Interviewer: The target is a Deltaproteobacteria protein containing a dinitrogenase iron-molybdenum cofactor biosynthesis domain, and the design is an 85-residue minibinder.

Target: MSKIAVPLFEDRVSPHFGTSRTMLLATVDHGAIQNEAIWEVGGNGPMEMARHLVSLGIQFLICGGIHRPYKDWLTRNGITVIENQKGKAKEVIRKWLQDRPSVVDPGPRNGKGEESGKRRKSIDEGRQKEIIR

Starting binder: QSLAEKFFDIFDDAFIKVNELFENIKEDTEKNMKELRKIRKNLKKTFKELEKSGVPKEYKEYLRKNMKELEKEFEELEKEIKKLQ

Folding the sequences together gives this model.
Amino acid sequence: MSKIAVPLFEDRVSPHFGTSRTMLLATVDHGAIQNEAIWEVGGNGPMEMARHLVSLGIQFLICGGIHRPYKDWLTRNGITVIENQKGKAKEVIRKWLQDRPSVVDPGPRNGKGEESGKRRKSIDEGRQKEIIR
Amino acid sequence: QSLAEKFFDIFDDAFIKVNELFENIKEDTEKNMKELRKIRKNLKKTFKELEKSGVPKEYKEYLRKNMKELEKEFEELEKEIKKLQ
């Protein structure tokens, strides 16, 4: 079971993390959303939003644009940032669940847009928090 | 696809392109600068269309906030590309 957050505008992934006013908070398991809630972010600013995501135990942030310092901070604090997403939030989540490594492919991977395995070190299963001052 | 959705898609794509340029910032600075100028020009035209459109005021206000964020990204990206030239 994974805890995820998606910045929203209405039912769409927000174009940018820092301009979002609402957040979809959800738990996902077995390739599906199990629970969900809408969090009204208010006007506290993107840094407070990021701190709340950490305090809520969010493991994945699925978002559109995000300023690099916030992405870096979230990553250092154990949140995997899945950026550059767009469209209907539920469709984006569904697609992300289908592509997750925990789903065992029945046959050989035929895609190749993938490089040898050294490149994705920052997204390890269960690995996360790098406590840096 | 509604008119508002078309505008959201364009802003989404602009943010994605900015991130791609940051990721590839050292590869070909002249190409990156040319691409940045293209994105800025296209977005400026889109924003003028948005302001004149019948899209609800709340959506325009929200996308104005996103326009301001993109302008900040464009300025930062241009600055970083110039440092490498």

What is the site like?

Designer: It is mostly loops. The target's Phe9 and Pro15 offer nonpolar surface, Thr19, His67 and Asn84 are polar, and Arg12, Lys86 and Lys88 are positive. Binder helices 1 and 3 lie against them. All structures and binding effects here are computed, not measured. Each step alters the template, the best design so far.

Interviewer: What happens with threonine in place of Ile16 and asparagine in place of Tyr62?

Designer: The calculation strongly disfavors them, and no reliable pose emerges. Ile16 normally touches target Asn84, while Tyr62 covers target Phe9, Pro15 and Thr19. Smaller, more polar replacements probably sacrifice packing.

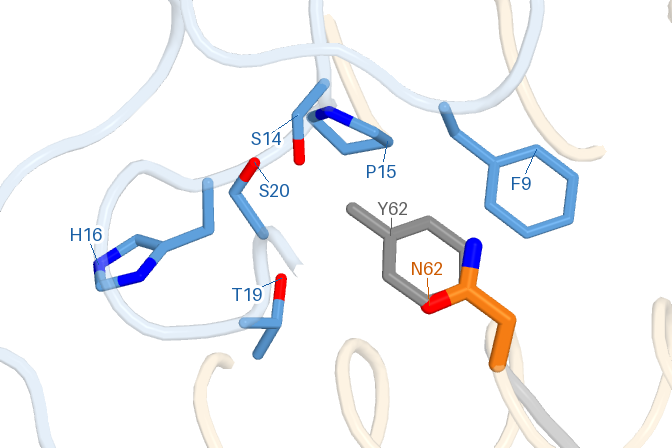
Asparagine in place of Tyr62, overlaid on the template's pose near target Phe9, Pro15 and Thr19, with the old side chain gray, the new orange and the target blue. Each close-up shows one of several predicted models, with close polar atoms joined by dashes; the text counts only contacts that most of the models share.

Interviewer: And leucine in place of Glu69, with histidine in place of Glu73?

Designer: They are expected to hurt badly. These helix 3 glutamates meet target Thr19 and His67, respectively. Without them the placement is uncertain, and either mutation could be responsible.

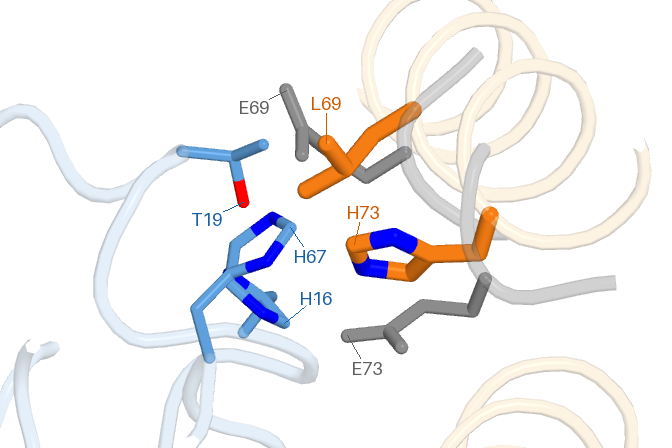
Leucine and histidine in place of Glu69 and Glu73, near target Thr19 and His67.

Interviewer: How about proline in place of Glu5, leucine in place of Asp9, arginine in place of Glu23 and glutamine in place of Asn66?

Designer: This step is heavily disfavored, leaving no dependable pose. It removes the acids that pair with target Lys88 and Arg12, and proline may disrupt helix 1.

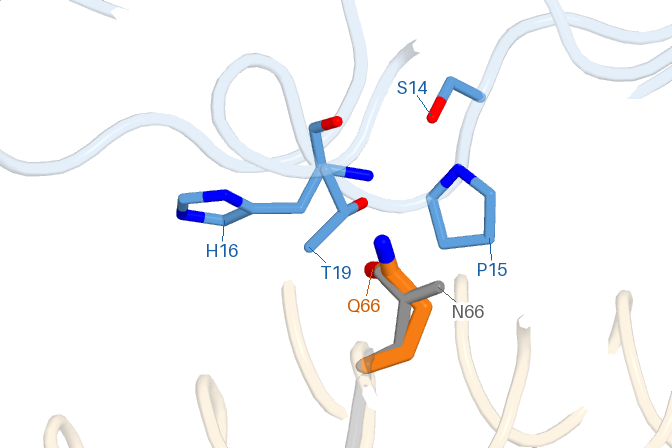
Glutamine in place of Asn66, overlaid on the template's pose near target Pro15 and Thr19.

Interviewer: What about tryptophan in place of Glu5?

Designer: It is expected to hurt. The ring reaches target Phe9, Glu10 and Arg12, but the salt bridge to target Lys88 goes, as do binder Asn19's hydrogen bonds. Extra packing apparently fails to compensate.

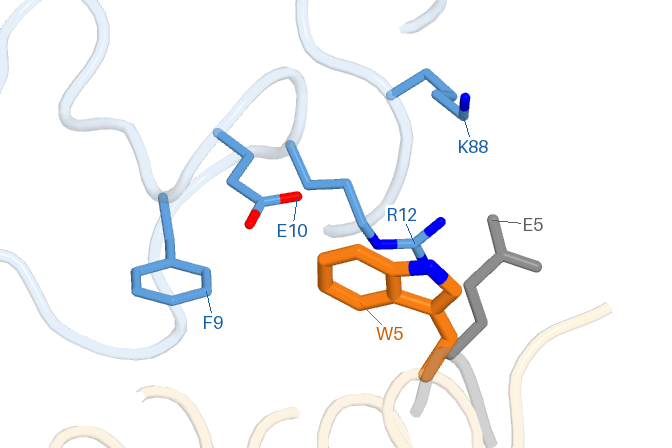
Tryptophan in place of Glu5, near target Phe9, Arg12 and Lys88.

Interviewer: Tyrosine in place of Phe22, with serine in place of Glu69?

Designer: The calculation sharply disfavors the pair. Phe22 ordinarily rests against target Arg68, and Glu69 against target Thr19. Serine may be too short, but the variant's pose is too uncertain to tell.

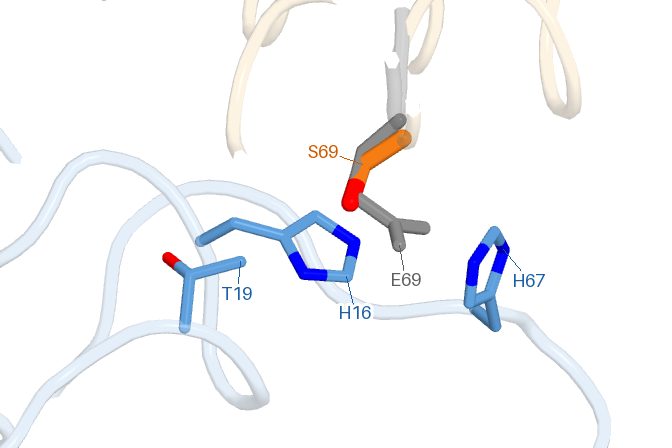
Serine in place of Glu69, near target His16, Thr19 and His67.

Interviewer: And phenylalanine in place of Tyr62?

Designer: That is favored by the calculation and becomes the template. Removing the hydroxyl costs hydrogen bonds to target Ser14 and Thr19, yet the ring still covers target Phe9, Pro15 and Thr19, and binder Lys65 now reaches that threonine. Nonpolar packing seems to matter more here.

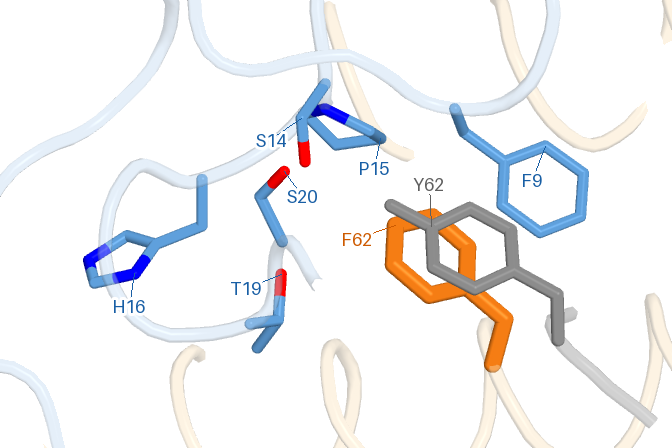
Phenylalanine in place of Tyr62, near target Phe9, Ser14, Pro15 and Thr19.

Interviewer: Next, tryptophan in place of Asp13, phenylalanine in place of Tyr59, tyrosine in place of Phe62 and alanine in place of Glu76?

Designer: Together they are expected to hurt greatly. The binder shifts, losing Asp13's salt bridge to target Lys86 and Tyr59's hydrogen bond to target Glu10. Trp13 and Ala76 find no lasting partner.

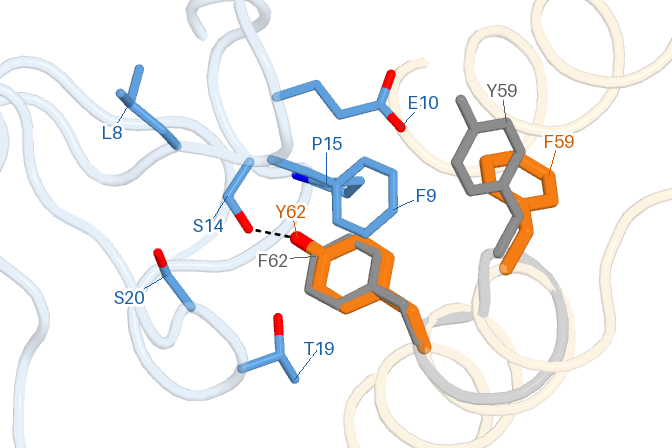
Phenylalanine in place of Tyr59 and tyrosine in place of Phe62, near target Phe9, Glu10 and Pro15.

Interviewer: Consider tyrosine in place of Glu5, arginine in place of Glu58, glutamine in place of Asn66 and aspartate in place of Glu73.

Designer: They are strongly disfavored, with no trustworthy pose. Asn66 and Glu73 hydrogen-bond to target Thr19 and His67 in the template, so changing their lengths may spoil the fit.

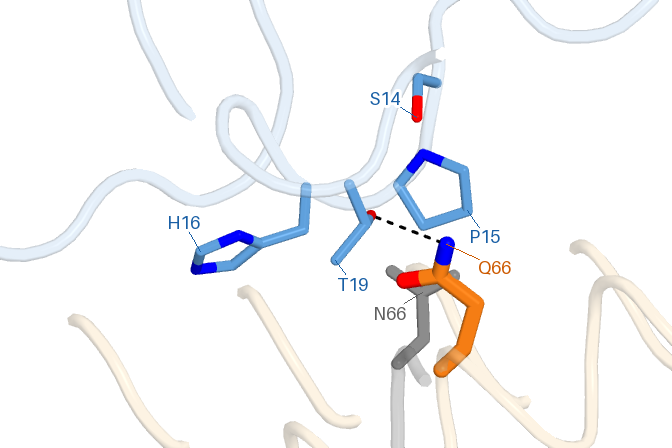
Glutamine in place of Asn66, near target Pro15, His16 and Thr19.

Interviewer: What does arginine in place of Asp12 do?

Designer: The calculation disfavors it. Asp12 pairs with target Arg12. Its replacement hydrogen-bonds to target Asn84 but puts positive charge beside target Lys86, which may explain why the binder shifts and its salt bridges rearrange.

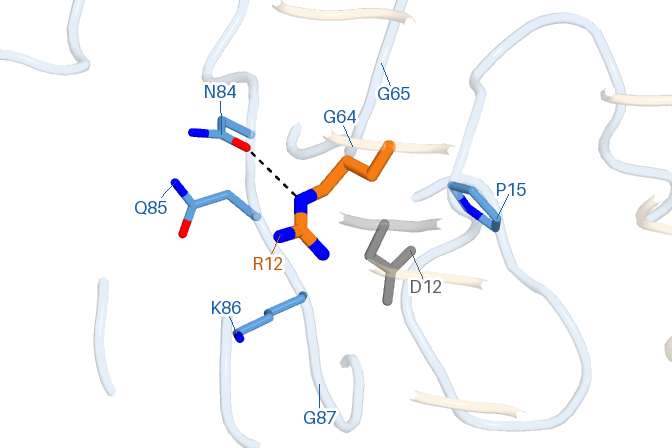
Arginine in place of Asp12, near target Pro15, Asn84 and Lys86.

Interviewer: Take leucine in place of Phe8, serine in place of Asn19, serine in place of Thr46 and alanine in place of Lys65.

Designer: Expect these to hurt considerably. Leu8 retains contact with target Phe9 and Pro15, and Ser19 with target Asn84, while position 46 has no steady target contact. But Ala65 only grazes target Thr19, and the pose moves, separating binder Phe15 from target Pro15.

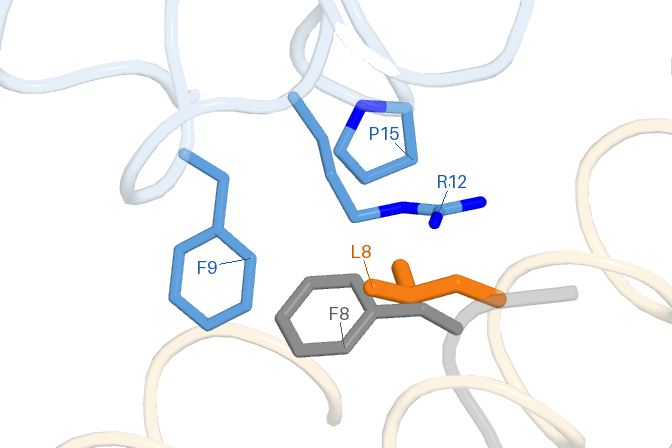
Leucine in place of Phe8, near target Phe9, Arg12 and Pro15.

Interviewer: Methionine in place of Glu73?

Designer: It is disfavored. Methionine still touches target His67, but loses glutamate's hydrogen bond there and its salt bridge to target Arg127. This position appears to need polarity.

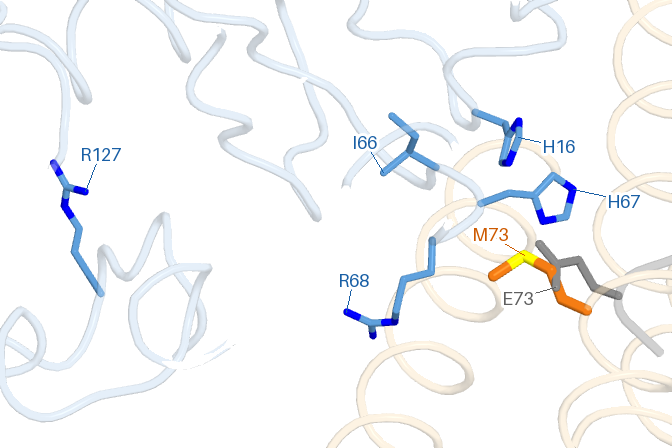
Methionine in place of Glu73, near target His67 and Arg127.

Interviewer: How about tyrosine in place of Phe15, tryptophan in place of Phe62, alanine in place of Glu69 and valine in place of Glu80?

Designer: The calculation disfavors them by a wide margin. Tyr15 hydrogen-bonds to target His16 but leaves target Pro15, while Trp62 and Ala69 both lose target Thr19. The larger rings may displace the binder, which also loses two salt bridges to target Arg12.

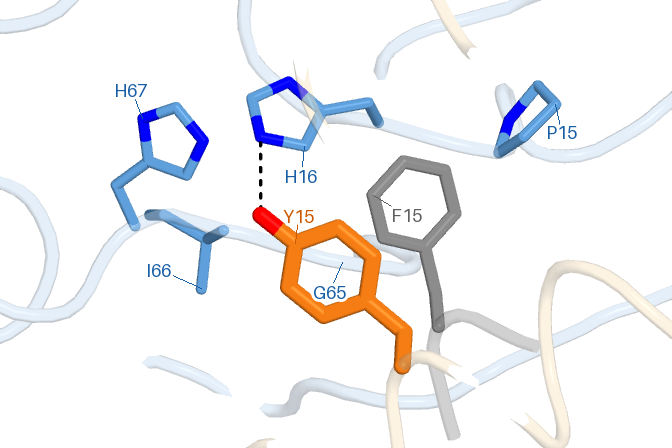
Tyrosine in place of Phe15, near target Pro15, His16 and Gly65.

Interviewer: And tyrosine in place of Asp9?

Designer: This alone is expected to hurt severely. A neutral ring cannot replace the salt bridge to target Arg12, and no convincing pose remains, suggesting that the pairing anchors helix 1.

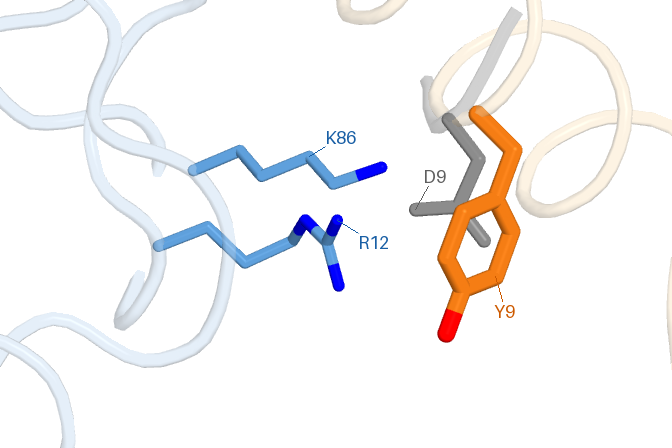
Tyrosine in place of Asp9, overlaid on the template's pose near target Arg12 and Lys86.

Interviewer: What about just leucine in place of Phe8 and serine in place of Asn19?

Designer: They are expected to help, and both enter the template. Leu8 keeps target Phe9 and trades target Pro15 for target Arg12, binder Asp12 picks up that proline, and Ser19 preserves the hydrogen bond to target Asn84. The earlier loss with this pair therefore involves the mutations at 46 or 65, more plausibly 65, which touches the target.

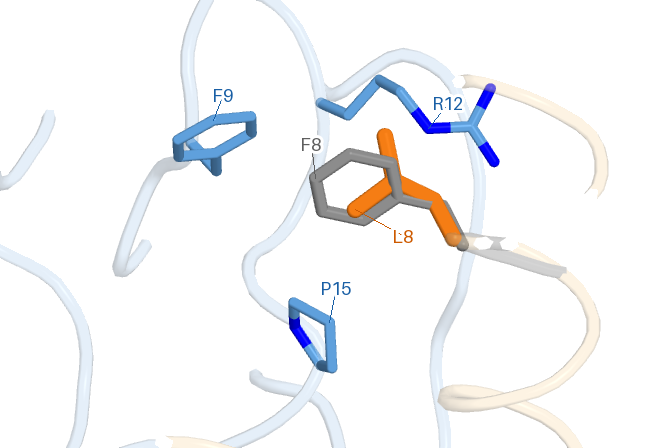
Leucine in place of Phe8, beside target Phe9, Arg12 and Pro15.

Interviewer: Arginine in place of Glu20, with lysine in place of Glu58?

Designer: The calculation is essentially indifferent, so the template stays. Lys58 gains packing on target Phe9 and a salt bridge to target Glu10, but binder Tyr59 loses its hydrogen bond to that glutamate, perhaps offsetting the gain. Arg20 makes no lasting contact.

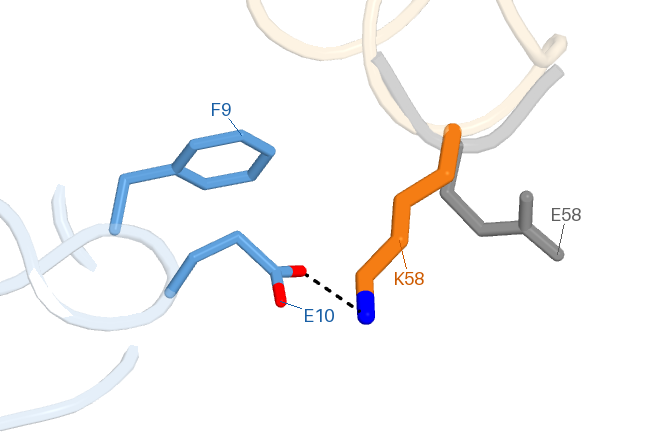
Lysine in place of Glu58, near target Phe9 and Glu10.

Interviewer: And alanine in place of Asp12, lysine in place of Glu58, glutamine in place of Glu69 and glutamate in place of Lys79?

Designer: This step is favored, and all four are kept. Ala12 stays against target Pro15 and Lys86, while binder Glu5 takes over its predecessor's salt bridge to target Arg12. Lys58 again pairs with target Glu10, Gln69 still meets target His16 and Thr19, and Glu79 has no steady partner. No single mutation can be credited.

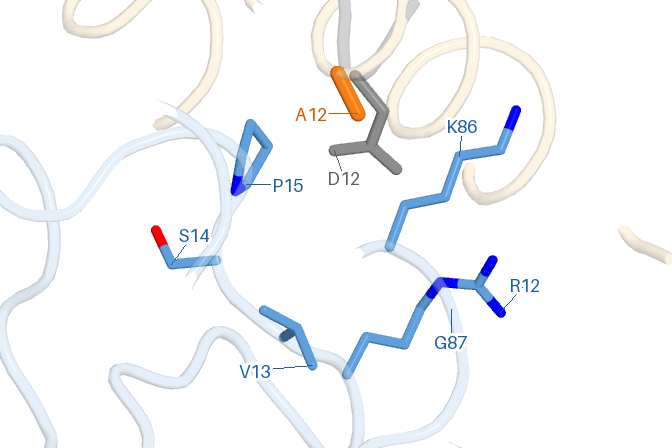
Alanine in place of Asp12, near target Arg12, Pro15 and Lys86.

Interviewer: Which design comes out best?

Designer: That one, predicted to bind far better than the start, with a confidently modelled interface. It carries Leu8, Ala12, Ser19, Lys58, Phe62, Gln69 and Glu79.

Final binder: QSLAEKFLDIFADAFIKVSELFENIKEDTEKNMKELRKIRKNLKKTFKELEKSGVPKKYKEFLRKNMKQLEKEFEELEEEIKKLQ

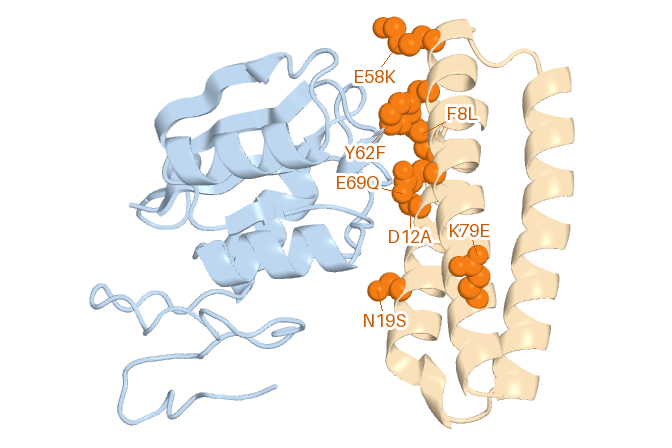
The final complex, with the target pale blue, the binder pale orange and side chains that differ from the start as orange spheres.

Interviewer: So what does this target want from a binder?

Designer: The predictions favor acids at binder positions 5, 9 and 13, facing target Lys88, Arg12 and Lys86. Around target Phe9 and Pro15 they favor nonpolar packing from Leu8, Ala12, Phe15 and especially Phe62. Binder Lys65, Asn66 and Gln69 gather at target Thr19, Ser19 hydrogen-bonds to target Asn84, and Glu73 supplies a polar partner for target His16 and His67.

The clearest warnings, from single mutations, are against bulky aromatics at binder positions 5 and 9, arginine at 12, a ring hydroxyl at 62 and methionine at 73. Shortening the side chains at 65 or 69 also looks risky, though that evidence comes only from combined mutations.